Mutations in a nanobody designed against a recombinase

The target is a recombinase, possibly a single domain of it, with this sequence: MGRSIPVKIGQKEFASKQKARGYYMDQRPDVKAVGIISEGDYFEELKELFTLYCDSCPGWELNGHLIKHFTVQNEPRFTNGRWVSHPCYKVQLSNGELRPFSVEKAIDAIVKAAAADQQK

The starting nanobody has this sequence: QVQLQESGGGLVQAGGSLRLSCAASGSTSSIFLMDWDRQAPGKQRELVATIARGGITNYADSVKGRFTISRDNAKNTVYLQMNSLKPEDTAVYYCNARAKHYGGETEHYWGQGTQVTVSS

The two are predicted to dock like this:
């Protein structure tokens, strides 16, 4: 069990990475239920998270493509010897790509990039 | 059991505004999604706007930027603010609640509808 260290994701500040993950992950059922989100406060929050992720993670560059909307869809995962359905955030880009992404990996990449910048 | 009562419909000139209300009563804690649908004479009912319990929204393309769905959880009431109305928006507007009980199937509850008429 590590110490709880505050993290900042764009304009939002969280008491820990765990709190940040919970904030986004707990909203998956609502996003899935409404279908897609393409406007409003939570859309802008996801857009900020994903944009920061893309800026922080080599190989995830947006390359000038625009974020059109977000959705949550089930993805099959092979876990502990069986297939389970896992709700996953996906982003629709202007180039037609529907890209799944991990909130946990996004937060980790953003935090890591911010720490590296401060060291220099 | 969920009961829904719509109000706020009426006659308005093109370019005008109306605000619809949908008051829910009964077993409202089981509701996870509230919709506004509309049906013009001789046409199929279509989804207009959706709001989840947590406030996330989705809209039909034909109303984006003009209509806003919102909720007041203390009053168990959902609103549809309709701006820049067009004759094509003329329809009976229905409130729909989607509810789930004990891991069961989704149930739909409908109001009786409120007429919106937009004149040229």
């Amino acid at each position: 069990m590590g110490r709880s260290i505050p993290v900042k994701i764009g304009q939002k500040e969280f008491a820990s990475k765990q709190k940040a993950r919970g904030y986004y992950m707990d909203q998956r059922p609502d996003v899935k239920a409404v279908g897609i989100i393409s406007e409003g406060d939570y859309f802008e929050e996801l857009k900020e998270l994903f944009t920061l992720y893309c800026d922080s993670c080599p190989g995830w560059e947006l390359n000038g493509h625009l974020i059109k909307h977000f959705t949550v869809q089930n993805e099959p995962r092979f876990t502990n010897g069986r297939w389970v359905s896992h709700p996953c955030y996906k982003v629709q880009l202007s180039n037609g790509e529907l890209r799944p992404f991990s909130v946990e990996k996004a937060i980790d990449a953003i935090v890591k990039a911010a720490a590296a910048d401060q060291q220099k | 059991q969920v009961q829904l009562q719509e109000s706020g419909g009426g006659l308005v000139q093109a370019g005008g505004s109306l605000r619809l209300s949908c008051a829910a009563s009964g077993s409202t804690s089981s509701i996870f999604l509230m919709d506004w649908d509309r049906q013009a004479p001789g046409k199929q009912r279509e989804l207009v706007a959706t709001i989840a319990r947590g406030g996330i929204t989705n809209y039909a393309d034909s109303v984006k930027g003009r209509f806003t769905i919102s909720r007041d959880n203390a009053k168990n009431t959902v609103y549809l603010q309709m701006n820049s109305l067009k004759p094509e928006d003329t329809a009976v507007y229905y409130c729909n609640a989607r509810a789930k009980h004990y891991g069961g199937e989704t149930e739909h509850y409908w109001g009786q509808g409120t007429q919106v008429t937009v004149s040229s």

All structures and binding effects described here come from computation rather than experiment.

The first candidate carries Ile56→Tyr in the nanobody's CDR2 loop (residues are numbered sequentially along each chain, not by an antibody scheme). The predicted effect is negative relative to the starting design, which serves as the reference. A branched aliphatic side chain gives way to a larger aromatic one, but neither design settles into a dependable position on the target, so no contact explains the loss.

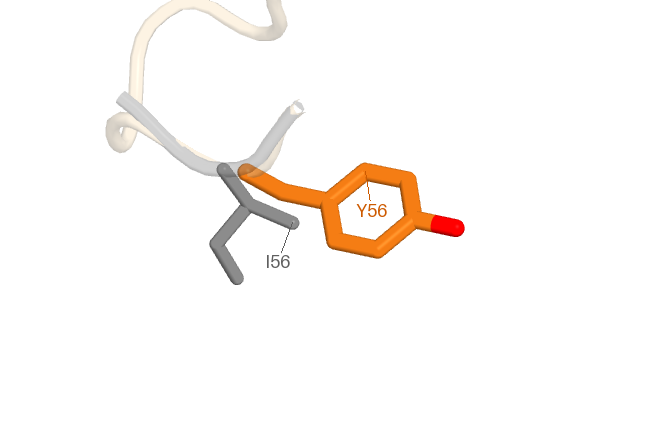
Ile56→Tyr, with the old binder laid onto the new pose, the old side chain gray and the new one orange; target residues, blue in the close-ups, are too distant to appear here. These views use one predicted model apiece and draw its polar contacts as dashes; the description keeps to bonds found in a majority of the models.

Asn58→Tyr, also in CDR2, has a negative predicted effect. It replaces a short amide with a bulky phenol ring. The binding mode is uncertain with either residue, and the reference keeps its asparagine.

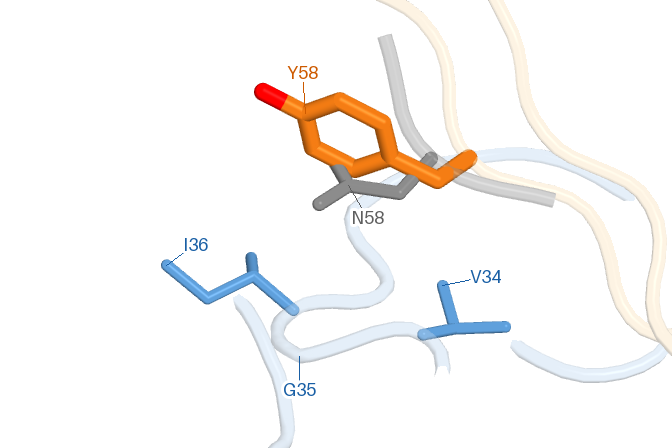
Asn58→Tyr beside target residues Val34, Gly35 and Ile36.

For Ala52→Gly in the same loop, the predicted effect is negative. Glycine removes a methyl group and frees the backbone. Either change could be costly, but without a reliable placement before or after, the two cannot be told apart.

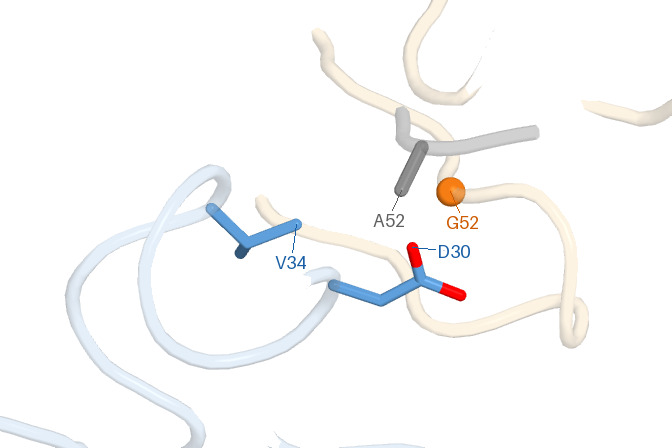
Ala52→Gly with target residues Asp30 and Val34.

The next candidate, Ile56→Lys, gives a negative predicted effect. A flexible, positively charged chain takes the place of a compact hydrophobic one, and no well-defined complex emerges. Isoleucine stays.

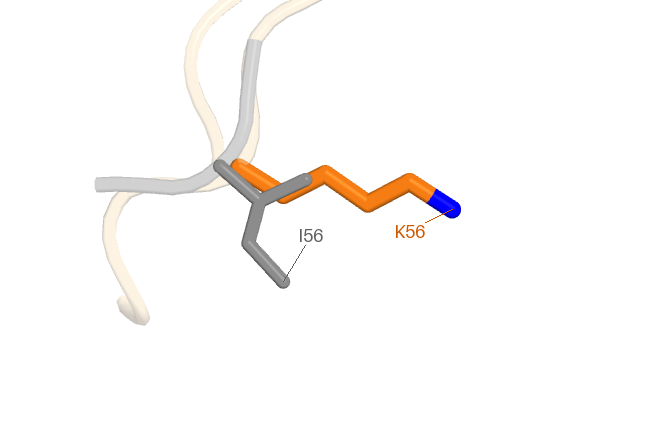
Ile56→Lys, with the old binder laid onto the new pose and no target residue near enough to draw.

With Asn58→Ser, the predicted effect is essentially neutral. The candidate does acquire a defined pose, which the reference lacks: Ser58 rests against target Val34 and forms a hydrogen bond to the backbone of target Ile36. This suggests that a small polar residue suits the position, but it brings no overall gain and is not carried forward.

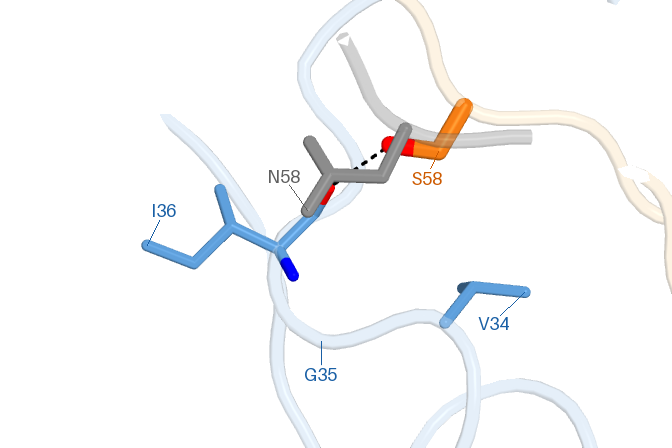
Ser58 of the Asn58→Ser candidate alongside target residues Val34, Gly35 and Ile36.

Ile56→Arg is negative in its predicted effect, and the nanobody's placement remains unresolved. Tyrosine, lysine and arginine differ in chemistry, but all reach farther than isoleucine, so the position may prefer a compact hydrophobic group.

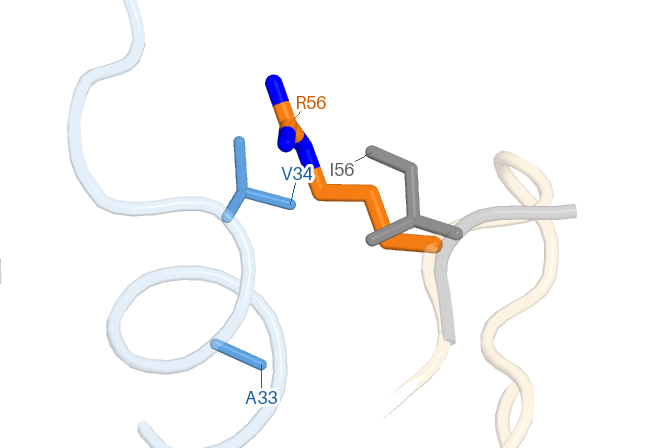
Ile56→Arg near target Ala33 and Val34, with the old binder laid onto the new pose.

The predicted effect of Asn58→Trp is negative. Like the reference, this candidate has no trustworthy docking geometry. Both aromatic replacements fare worse where serine is tolerated, which points to limited room at position 58.

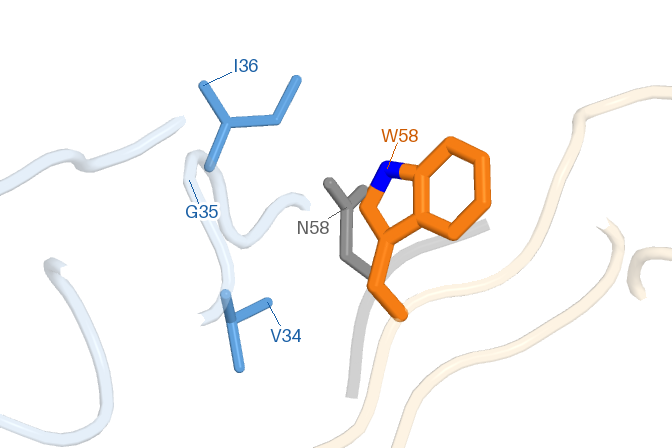
Asn58→Trp with target residues Val34, Gly35 and Ile36.

Gly54→Ser, in CDR2, has a positive predicted effect. The previously uncertain complex takes on a defined arrangement in which Ser54 forms a hydrogen bond to Asp30, on a target helix. A hydroxyl is a good donor for a carboxylate, and glycine has no side chain to offer, so the new bond plausibly helps fix the loop in place. This candidate becomes the reference.

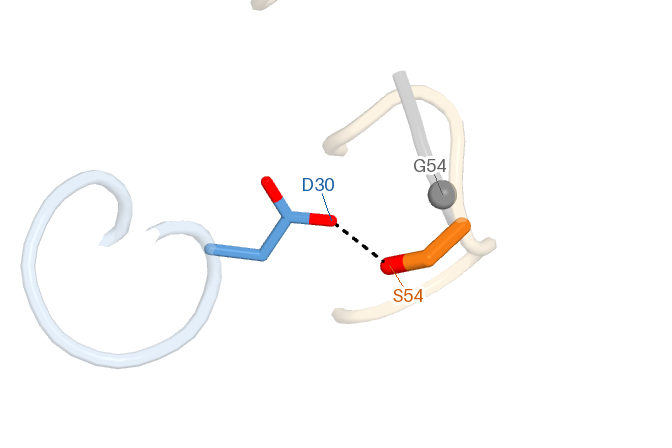
Gly54→Ser and target residue Asp30.

In CDR1, Leu33→Ala yields a positive predicted effect. The nanobody's Leu33 lies against the target's Ala33, whereas the smaller alanine only grazes it. At the same time, Arg98 in CDR3 gains a hydrogen bond to the backbone of that target residue. Removing bulk may let the arginine reach the main chain, trading a nonpolar contact for a directional one. The mutation joins Ser54 in the reference.

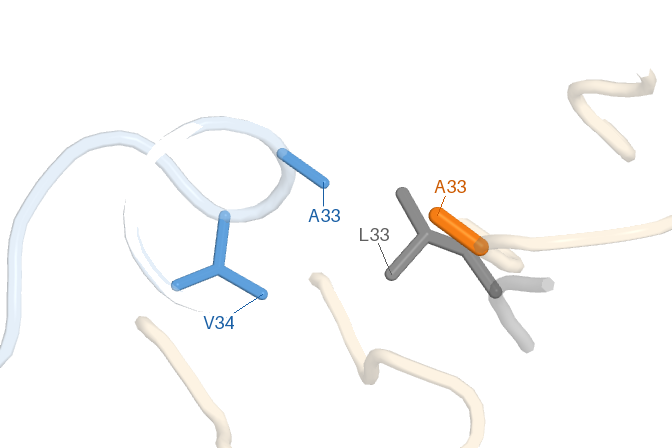
The nanobody's Leu33→Ala mutation opposite target residues Ala33 and Val34.

For Arg98→Ile in CDR3, the predicted effect is strongly negative. Arginine donates a hydrogen bond to the backbone of target Ala33, which the hydrocarbon side chain of isoleucine cannot do. The whole pose becomes uncertain, suggesting that this bond helps anchor the nanobody.

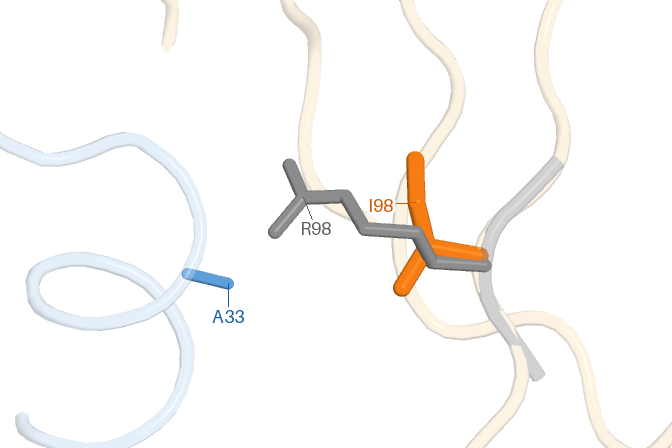
Arg98→Ile near target Ala33, with the variant laid onto the earlier design's pose.

Thr57→Ser removes a methyl group from CDR2, and the predicted effect is positive. Both residues make only glancing contact with target Val34, Ile36 and Ile37, so the contacts do not account for the gain. Ser57 is adopted into the reference.

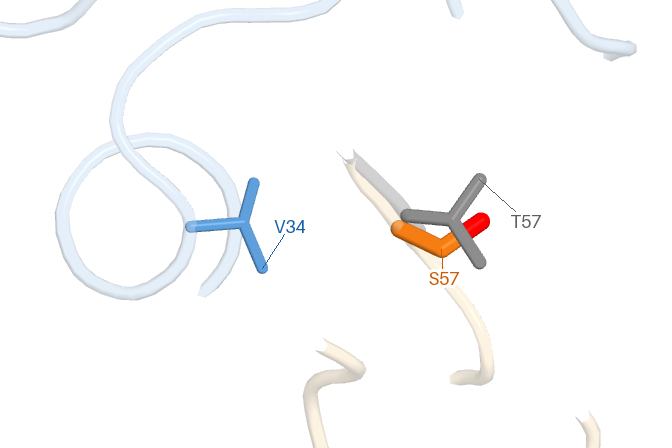
Thr57→Ser beside target residue Val34.

A negative predicted effect follows from Arg98→Lys. Lysine keeps the positive charge but merely brushes target Ala33, and the backbone hydrogen bond is lost. Charge alone appears insufficient, and the longer reach and multiple donors of arginine's guanidinium group probably matter.

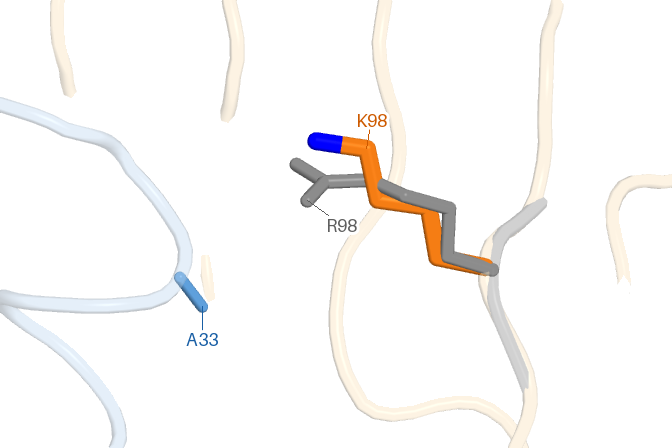
Arg98→Lys and target residue Ala33.

Asn58→Gln lengthens a CDR2 side chain by one methylene, with a strongly negative predicted effect. In the current reference, Asn58 nestles against target Val34 and Ile36 and forms a hydrogen bond to the Val34 backbone. Glutamine keeps both packing contacts but loses the bond, presumably because its amide is carried out of position. Together with the serine and aromatic candidates, this argues for a short polar side chain that can meet the target's main chain.

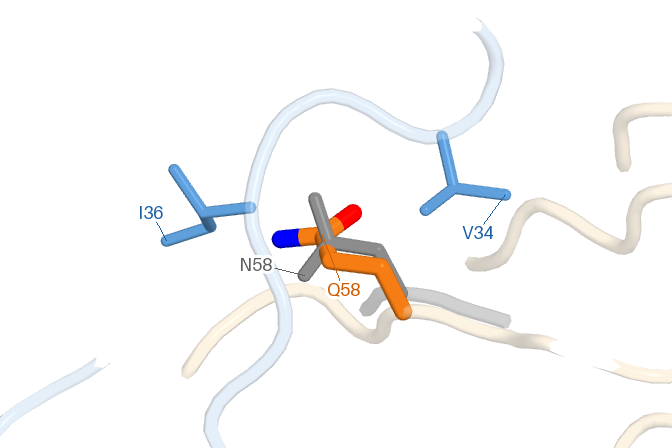
Asn58→Gln with target residues Val34 and Ile36.

The candidate with Arg98→Tyr shows a strongly negative predicted effect. The reference's hydrogen bond to the backbone of target Ala33 gives way to a complex with no dependable geometry. Tyrosine can donate a hydrogen bond, but its rigid ring may be unable to place the hydroxyl where it is needed. Arg98 is retained.

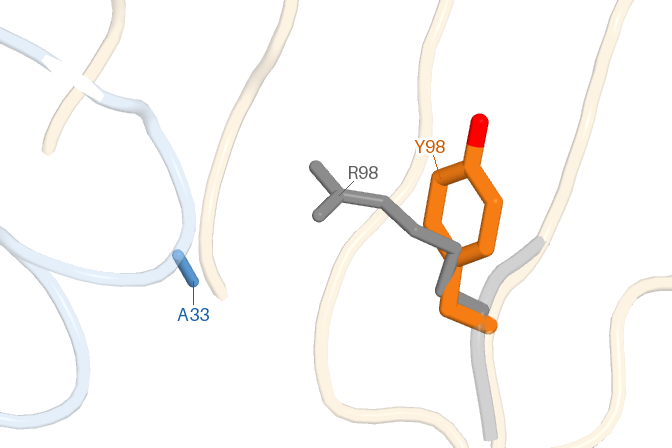
Arg98→Tyr near target Ala33, with the variant laid onto the earlier design's pose.

Phe32→Tyr, in CDR1, is about neutral in predicted effect. Either ring sits against target Ala33, and the added hydroxyl finds no new partner. The shared aromatic surface seems to supply the contact, and the reference keeps phenylalanine.

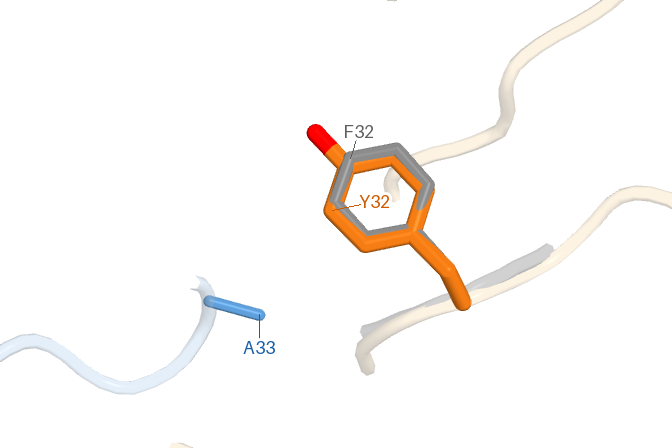
Phe32→Tyr next to target residue Ala33.

With Tyr59→Arg in CDR2, the predicted effect is positive. Tyrosine leans against Glu39 in a target loop, whereas arginine forms a salt bridge with it. Pairing the carboxylate with an opposite charge probably suits this site better than offering it a neutral ring. This candidate becomes the reference.

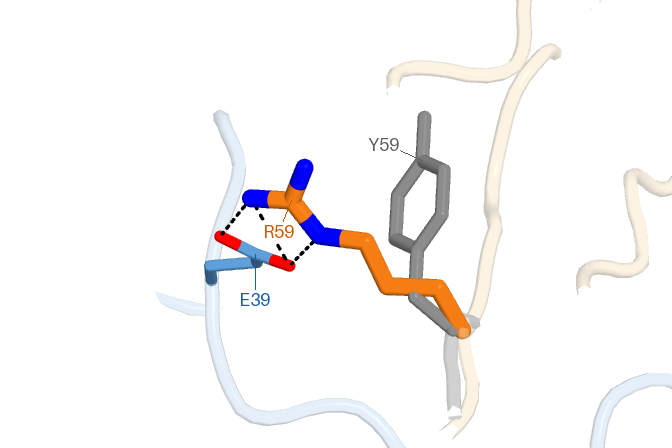
Tyr59→Arg and target residue Glu39.

The best design overall is therefore Leu33→Ala + Gly54→Ser + Thr57→Ser + Tyr59→Arg. Its predicted effect relative to the start is strongly positive, and its modelled interface is well defined. Its sequence is: QVQLQESGGGLVQAGGSLRLSCAASGSTSSIFAMDWDRQAPGKQRELVATIARSGISNRADSVKGRFTISRDNAKNTVYLQMNSLKPEDTAVYYCNARAKHYGGETEHYWGQGTQVTVSS

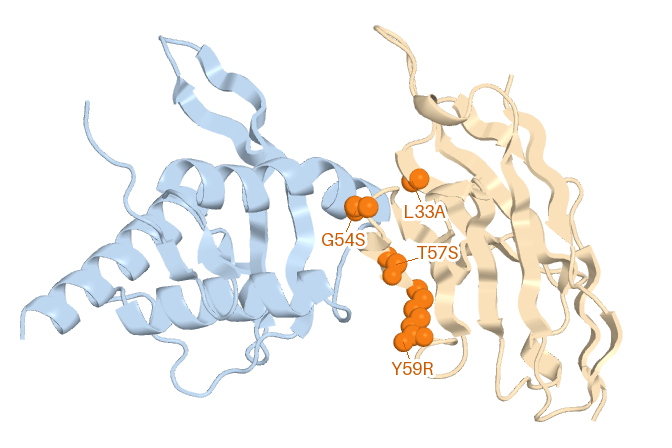
The whole final complex, with the target pale blue, the nanobody pale orange and the side chains that differ from the start as orange spheres.

On this target, the predictions favor a binder that covers the helical surface from Gln27 to Val34 and the adjoining loop from Ile36 to Glu39, mostly through CDR2. Two hydrogen bonds to the target's backbone appear especially important. The one to Ala33 calls for arginine at nanobody position 98, and the one to Val34 comes from asparagine at 58, where short polar residues fare best. The target's acidic side chains are best met with complementary partners: a serine hydroxyl at 54 for Asp30 and an arginine at 59 for Glu39. Framework residue Lys64 adds a hydrogen bond to target Ser38, though no candidate tests its value.

Around these polar contacts, the predictions favor close packing without excess bulk. The nanobody's Ile56 fits against target Gln27, Asp30 and Tyr42, its Ala52 against Asp30, and its untested Thr50 against Val34. An aromatic ring at nanobody position 32, either phenylalanine or tyrosine, covers target Ala33. Alanine is preferred to leucine at nanobody position 33, apparently making room for Arg98, and serine to threonine at 57, for reasons the contacts leave open. The changes the predictions disfavor are glycine at 52, long charged or aromatic side chains at 56, anything tried that is larger than asparagine at 58, and every tested replacement of Arg98, even one that preserves its charge.